The target, a DUF2185 domain-containing protein from Bacteroidota, offers the binder a surface of strands, loops and a little helix, where aromatic and aliphatic side chains lie among many acidic ones. The binder is a nanobody.

Target sequence: MSKQFKENLDTAVFTSNYIMKENYPVVYVVHHEDGTWDFWGEQIIDESEIIVVSLRQILDIDPTILELNDLPVAFTAMRKSREDPWMVASKN

Starting nanobody: QVQLQESGGGLVQPGGSLRLSCAASGDFLSAWAVGWYRQAPGHQRELVAVKITGSEPTYTESVKGRFTISRDNARKMVYLQMNSLKPEDTAVYYCNAKKLISGSPGGDYSSYWGQGTQVTVSS

Computed backbone of the complex, before any changes:
Amino acid sequence: MSKQFKENLDTAVFTSNYIMKENYPVVYVVHHEDGTWDFWGEQIIDESEIIVVSLRQILDIDPTILELNDLPVAFTAMRKSREDPWMVASKN
Amino acid sequence: QVQLQESGGGLVQPGGSLRLSCAASGDFLSAWAVGWYRQAPGHQRELVAVKITGSEPTYTESVKGRFTISRDNARKMVYLQMNSLKPEDTAVYYCNAKKLISGSPGGDYSSYWGQGTQVTVSS
């Protein structure tokens, strides 16, 4: 079977203008206890840079995110670049 | 810390309206986003509406034009005005506030949740 997220592709997720508008790579992913997902670059962000998009939009920008389809709630994943492997850790 | 408590849920007929309230205590003013989520039996909790500071609210498609989120910083309140209610809107509604974790890369944040209020839209 091909990889896929459990969430509907129209699911709202958080990210930043750096990711969606400036083409920085996603290098930090959070799957929160409540089931929500965040997708971040390396930048330290103020709140004006935060936006809501669909999970579909994230996967369109970066298909390698599919590698995290089974990341459990309360876990994070980090990598140095789009070409590096994900390093997974519990938030706690 | 932020504590949140919802109110205003209840039983309403299709086409009716409800206004949900969320009273906040603690450090509410530093939250960069406030929102409403809902969860129906057998479903994942889903975003309904979110208000990010400095931005227009964002709504899930099924409620656009019917629901309005607002934030009153002076009173430490978040509201959800729900109009033209449909049976598919039946769920427990949760208030949410998000605060950035200082010094973290990205938009890493803590979430604070209320205990929820039941909205039932029934024939």
């Amino acid at each position: 079977m091909s990889k896929q997220f459990k969430e509907n592709l129209d699911t709202a997720v958080f990210t930043s203008n750096y990711i969606m508008k400036e083409n920085y790579p996603v290098v930090y992913v959070v799957h929160h206890e409540d089931g929500t997902w965040d997708f971040w670059g390396e930048q330290i962000i103020d709140e004006s840079e935060i936006i809501v998009v669909s999970l579909r939009q994230i996967l369109d920008i970066d298909p390698t995110i599919l590698e995290l389809n089974d990341l459990p709630v309360a876990f994070t994943a980090m990598r140095k670049s789009r070409e590096d492997p994900w390093m997974v850790a519990s938030k706690n | 810390q932020v504590q949140l408590q919802e109110s205003g849920g209840g039983l309403v007929q299709p086409g009716g309206s409800l206004r949900l309230s969320c009273a906040a205590s603690g450090d509410f003013l530093s939250a960069w986003a406030v929102g409403w989520y809902r969860q129906a039996p057998g479903h994942q909790r889903e975003l309904v509406a979110v208000k990010i500071t400095g931005s227009e609210p964002t709504y899930t498609e099924s409620v656009k034009g019917r629901f309005t989120i607002s934030r009153d910083n002076a009173r430490k309140m978040v509201y959800l005005q729900m109009n033209s209610l449909k049976p598919e809107d039946t769920a427990v509604y949760y208030c949410n506030a998000k605060k950035l974790i200082s010094g973290s890369p990205g938009g890493d944040y803590s979430s604070y949740w209320g205990q929820g209020t039941q909205v039932t839209v029934s024939s």

All structures and binding effects here come from computation, not measurement. Residues are numbered sequentially along each chain, not by an antibody scheme, and every swap is in the nanobody.

## Position 98

What happens on changing lysine 98 to methionine in CDR3, the third binding loop?

Result: Predicted affinity falls, and the starting design remains the running best. Neither version has a reliable placement on the target, so contacts cannot explain this, though losing a positive charge may be costly against an acidic surface.

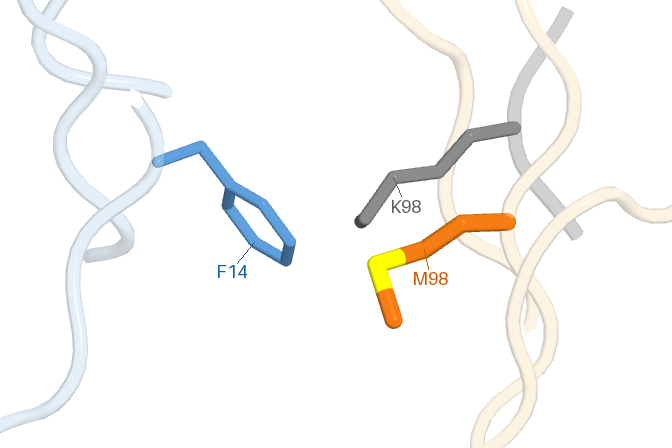
Lysine 98 to methionine near target Phe14, with the old side chain gray, the new one orange and target residues blue. Only one of the repeated predictions is pictured each time, with dashes for its possible hydrogen bonds; the text goes by what most predictions agree on, which may be fewer bonds.

## Position 109

How does tyrosine 109 to phenylalanine, in CDR3, fare?

Result: The variant ranks about the same and is not kept. Phenylalanine, which lacks tyrosine's hydroxyl, rests against target His32 and Asp38, but the starting pose is too uncertain for comparison.

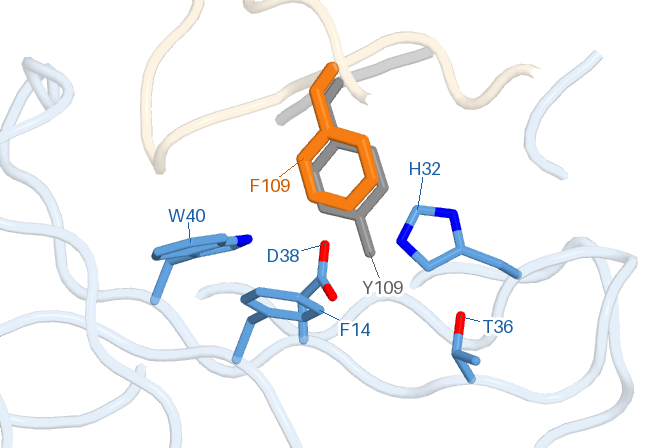
Tyrosine 109 to phenylalanine, with target His32, Asp38 and Trp40.

## Position 104

Does changing serine 104 to glycine, in CDR3, matter?

Result: Predicted binding is essentially unchanged, so serine stays. Glycine allows more backbone freedom, but neither version docks convincingly.

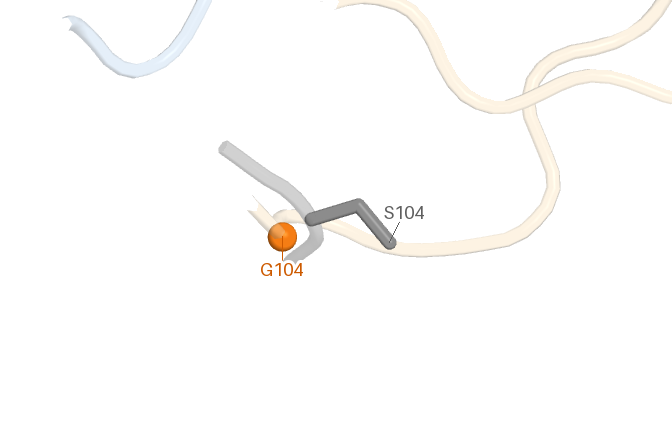
Serine 104 to glycine, with no target residue close enough to draw.

## Position 58

What about threonine 58 to methionine, in CDR2?

Result: The ranking holds roughly level, and threonine remains. The binding geometry is just as unresolved with the longer, less polar side chain.

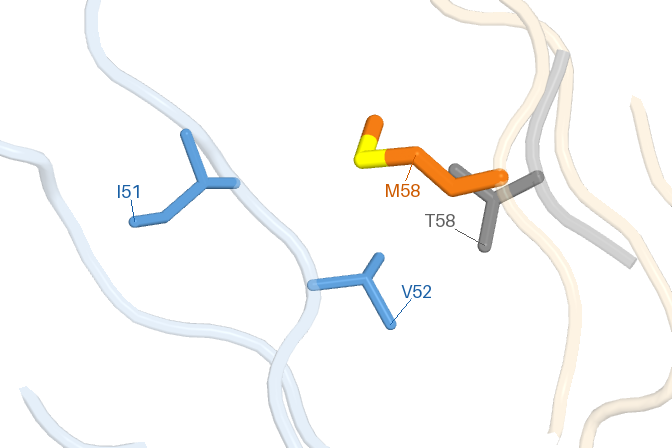
Threonine 58 to methionine, with target Ile51 and Val52.

## Position 108

What follows from changing aspartate 108 to tyrosine, in CDR3?

Result: Expected affinity stays about the same, and the swap is dropped. An aromatic ring replaces a negative charge, but there is no trustworthy pose to interpret.

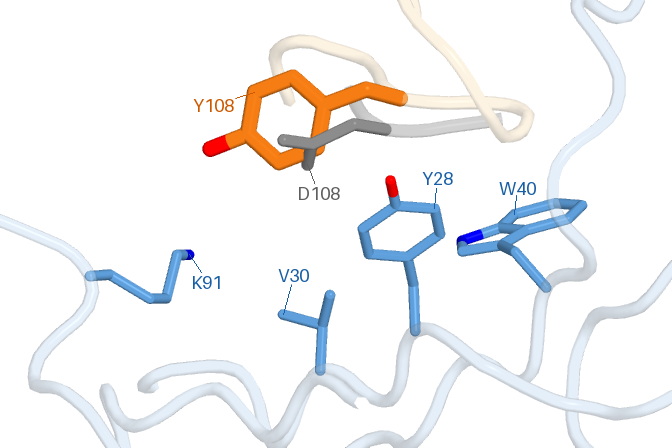
Aspartate 108 to tyrosine, with target Tyr28, Val30 and Trp40.

## Position 105

How does the design respond to proline 105 to isoleucine, in CDR3?

Result: It ranks much as before, so proline is retained. Removing the ring's constraint on the backbone leaves the nanobody's placement uncertain.

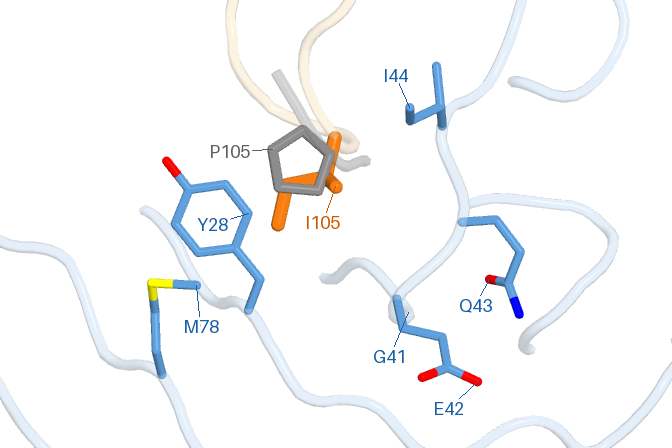
Proline 105 to isoleucine, with target Tyr28, Glu42 and Ile44.

## Position 100

What does leucine 100 to lysine, in CDR3, do?

Result: The swap is predicted to improve binding and gives a new running best. The leucine version has no dependable pose, whereas lysine grazes target Ile44 and Ile45. Such light contact explains little, but a positive charge plausibly suits the neighboring target Asp46 and Glu47.

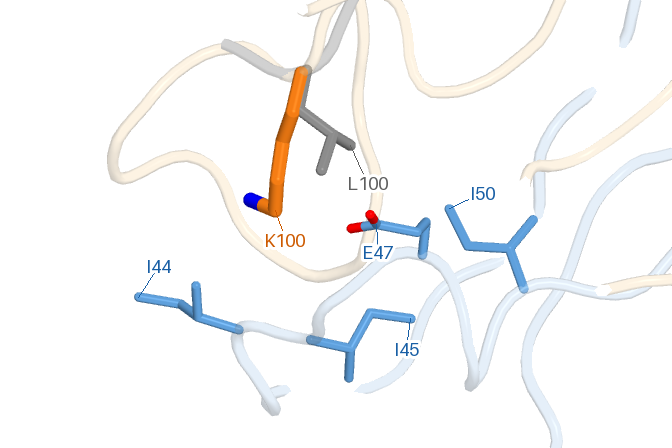
Leucine 100 to lysine, with target Ile44, Ile45 and Glu47.

## Position 108

With Lys100 in place, what comes of aspartate 108 to arginine, in CDR3?

Result: The variant ranks about level with the running best and is set aside. Aspartate lies against target Tyr28 and hydrogen-bonds to it, but sits near the like charge of target Asp38. Arginine keeps the packing while losing both the bond and the repulsion, effects that may cancel. Binder Tyr37 and Gln44 also gain contact with target Thr36 and Glu7, respectively.

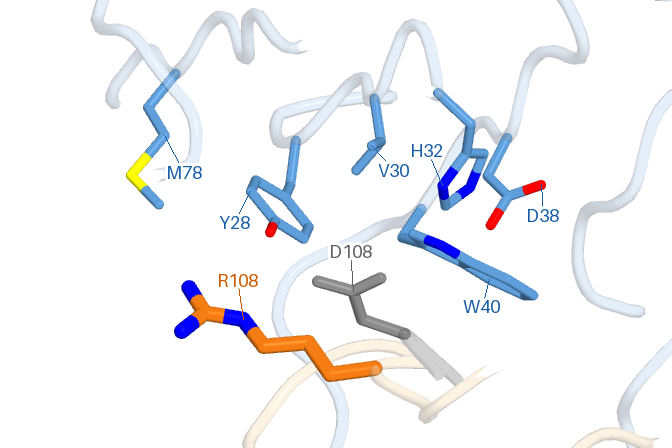
Aspartate 108 to arginine, with target Tyr28, Asp38 and Trp40.

## Position 32

How does tryptophan 32 to phenylalanine, in CDR1, compare?

Result: Predicted affinity rises, and Phe32 joins the running best. The smaller ring keeps contact with target Glu47 and Ile50 but leaves target Phe14. Binder Val50 shifts from target Phe14 to target Val52, binder Ile52 reaches target Ile51, and binder Lys100 meets target Asp46. Less bulk may let these residues settle closer.

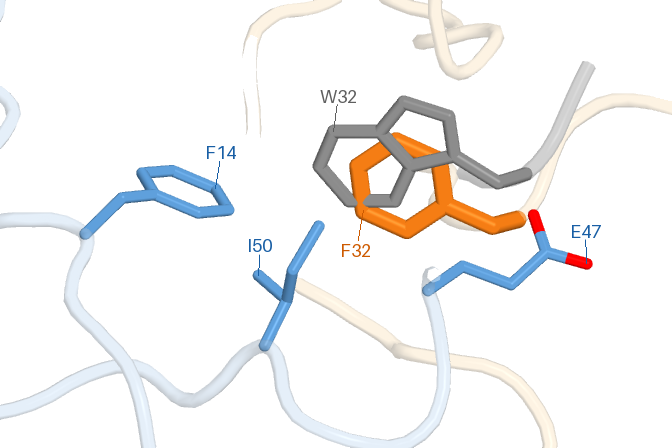
Tryptophan 32 to phenylalanine, with target Phe14, Glu47 and Ile50.

## Position 107

What is the effect of glycine 107 to arginine, in CDR3?

Result: This is expected to reduce affinity, so glycine stays. Glycine only brushes the target, while arginine lies against target Tyr28 and Trp40 and hydrogen-bonds to the Gly41 backbone. However, binder Gly106 loses its backbone bond to target Gln43, and binder Lys100 and Pro105 lose target Asp46 and Tyr28, respectively. Accommodating arginine seems to displace the loop.

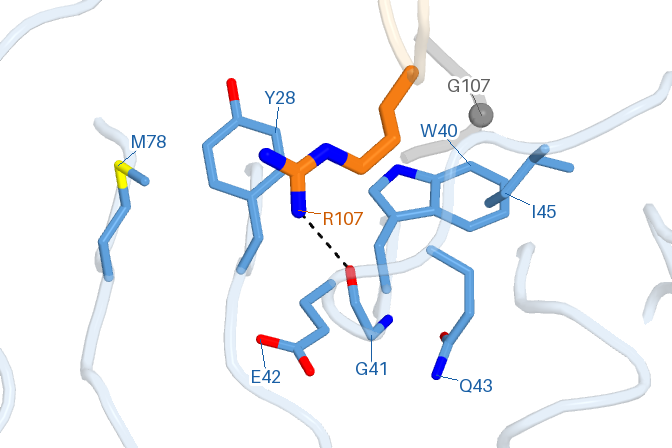
Glycine 107 to arginine, with target Tyr28, Trp40 and Gly41.

## Position 32

Where does phenylalanine 32 to tyrosine, in CDR1, lead?

Result: The variant ranks worse and is discarded. The ring still meets target Glu47 and Ile50, but binder Lys100 leaves target Asp46 and binder Gly106 loses its backbone bond to target Ile45. Tyrosine and tryptophan are both larger and more polar than phenylalanine, suggesting that a compact, nonpolar ring fits better.

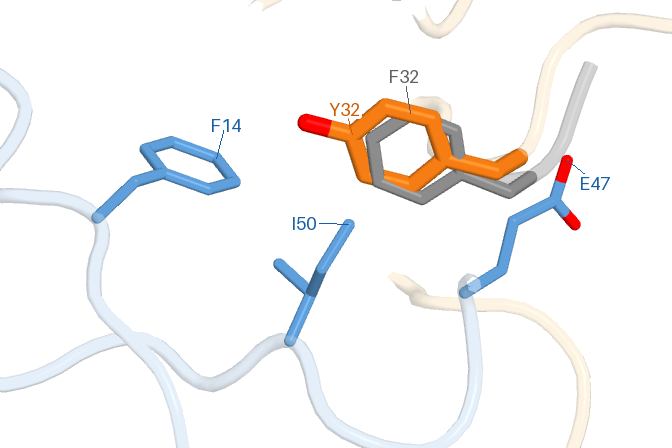
Phenylalanine 32 to tyrosine, with target Phe14, Glu47 and Ile50.

## Position 58

What happens with threonine 58 to leucine, in CDR2?

Result: The swap is predicted to impair binding and is not kept. Both side chains touch target Val52, so the contacts do not explain the difference.

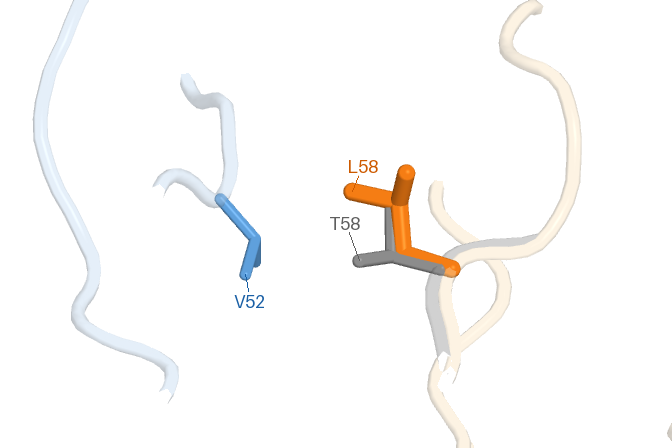
Threonine 58 to leucine, with target Val52.

## Position 109

How does tyrosine 109 to tryptophan, in CDR3, turn out?

Result: It is predicted to destabilize the complex, and tyrosine remains. Both rings contact target Phe14, His32, Asp38 and Trp40, but tryptophan loses the hydrogen bonds to His32 and Asp38. Other contacts slip too, including the backbone bond between binder Gly106 and target Gln43. These losses apparently outweigh a new hydrogen bond from binder Ser111 to target Asp34. The hydroxyl may not be the whole story, since phenylalanine is tolerated in the starting design; bulk could also matter.

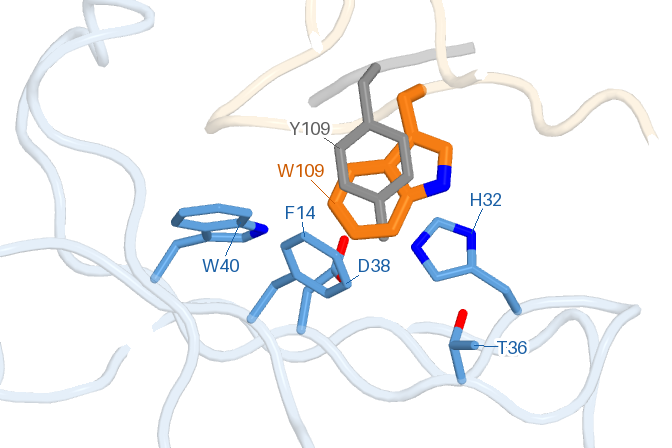
Tyrosine 109 to tryptophan, with target Phe14, His32, Asp38 and Trp40.

## Position 52

What does isoleucine 52 to valine, in CDR2, change?

Result: The swap is expected to enhance affinity and enters the running best. Isoleucine presses against target Ile50 and Ile51, whereas valine only skims target Phe14, Ile50 and Val52. Binder Lys100 also loses target Asp46. The contacts offer no clear reason for the gain, although a smaller side chain might ease crowding.

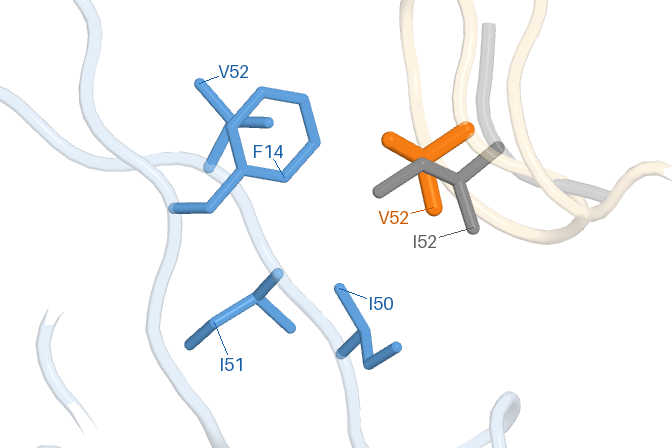
Isoleucine 52 to valine, with target Phe14, Ile50, Ile51 and Val52.

## Position 100

What follows from lysine 100 to tyrosine, in CDR3?

Result: Predicted affinity falls sharply, so lysine stays. Lysine rests on target Ile45 and hydrogen-bonds to its backbone. Tyrosine keeps that bond but lies against target Asp46, Glu47 and Ile50 instead. Binder Gly106 loses its bond to target Ile45, and target Tyr28 loses both its contact with binder Pro105 and its hydrogen bond with binder Asp108. The ring probably disturbs the loop, and like leucine it offers this acidic stretch no positive charge.

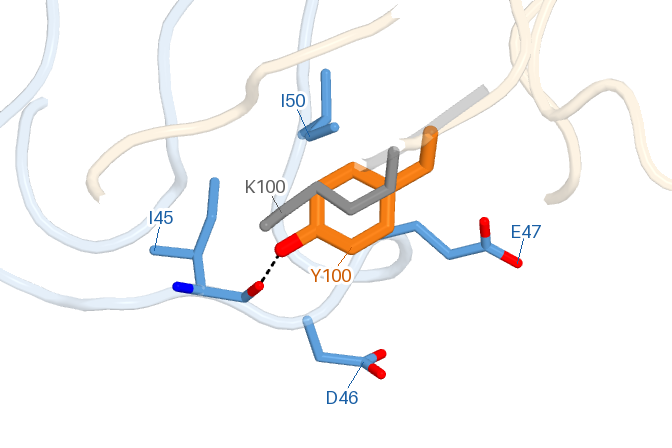
Lysine 100 to tyrosine, with target Ile45, Asp46, Glu47 and Ile50.

## Position 106

How does glycine 106 to arginine, in CDR3, fare?

Result: The variant ranks far worse and is dropped. Glycine forms backbone-to-backbone hydrogen bonds with target Gln43 and Ile45. Arginine gives these up for contact with target Tyr28 and Trp40, while binder Pro105 trades target Tyr28 for a backbone bond with target Ile44. Having no side chain likely lets glycine take a close-fitting shape that arginine cannot.

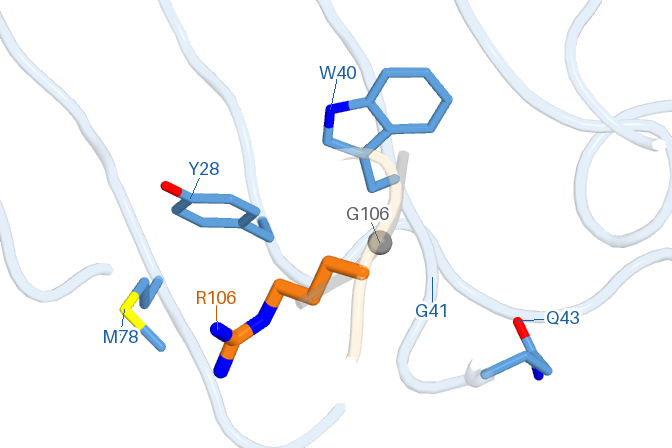
Glycine 106 to arginine, with target Tyr28, Trp40 and Gln43.

## Position 108

With Lys100, Phe32 and Val52 in the binder, what does aspartate 108 to arginine do in CDR3?

Result: Predicted affinity rises greatly, making this variant the running best. Arginine again keeps contact with target Tyr28 without aspartate's hydrogen bond. Binder framework residues Tyr37 and Arg45 now reach target Asp34, and binder Lys100 regains target Asp46, although binder Pro105 leaves target Tyr28 and binder Gly106 loses its bond to target Ile45. Charge reversal plausibly suits the acidic surface, but cannot be the whole explanation, because the same swap is neutral earlier. The smaller residues at binder positions 32 and 52 may allow a fit in which it pays off.

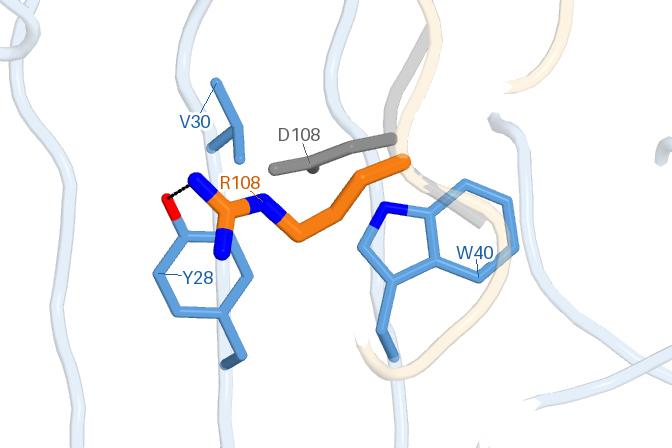
Aspartate 108 to arginine, with target Tyr28, Val30 and Trp40.

## What this target wants

The best design overall carries Phe32, Val52, Lys100 and Arg108. It ranks far better than the start, and its interface is predicted with confidence.

Final nanobody: QVQLQESGGGLVQPGGSLRLSCAASGDFLSAFAVGWYRQAPGHQRELVAVKVTGSEPTYTESVKGRFTISRDNARKMVYLQMNSLKPEDTAVYYCNAKKKISGSPGGRYSSYWGQGTQVTVSS

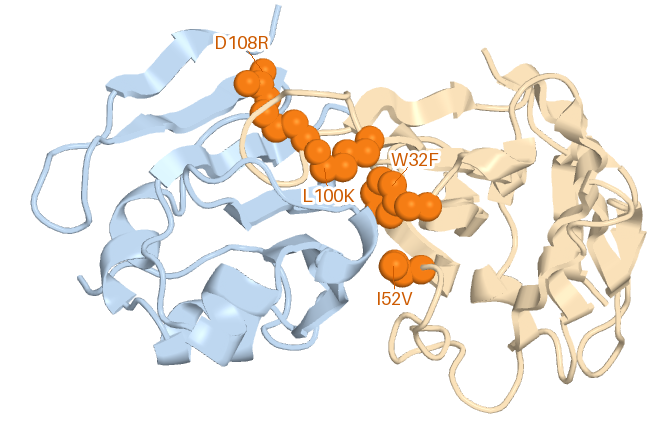
The whole final complex, with the target pale blue, the binder pale orange and side chains that differ from the start as orange spheres.

The predictions favor a binder whose CDR3 carries much of the interface and brings positive charge to specific places: lysine at 100, along target Ile45 to Glu47, and arginine at 108, against target Tyr28. Arginine's benefit appears only in the design that also has phenylalanine at 32 and valine at 52, both smaller than the starting residues.

They also favor keeping binder Lys98 against target Phe14, binder Thr58 against target Val52, and binder Tyr109 hydrogen-bonded to target His32 and Asp38. Glycine is preferred at binder positions 106 and 107, where the loop approaches the target's backbone. The framework contributes too, with Tyr37, Arg45 and Trp113 around target Asp34, though no swap tests them.

The predictions disfavor arginine at either glycine, an uncharged replacement for Lys98 or Lys100, leucine at 58, and larger rings at 32 or 109. New side-chain contacts alone do not ensure better predicted binding, and a neutral swap can be worth retrying once its surroundings have changed.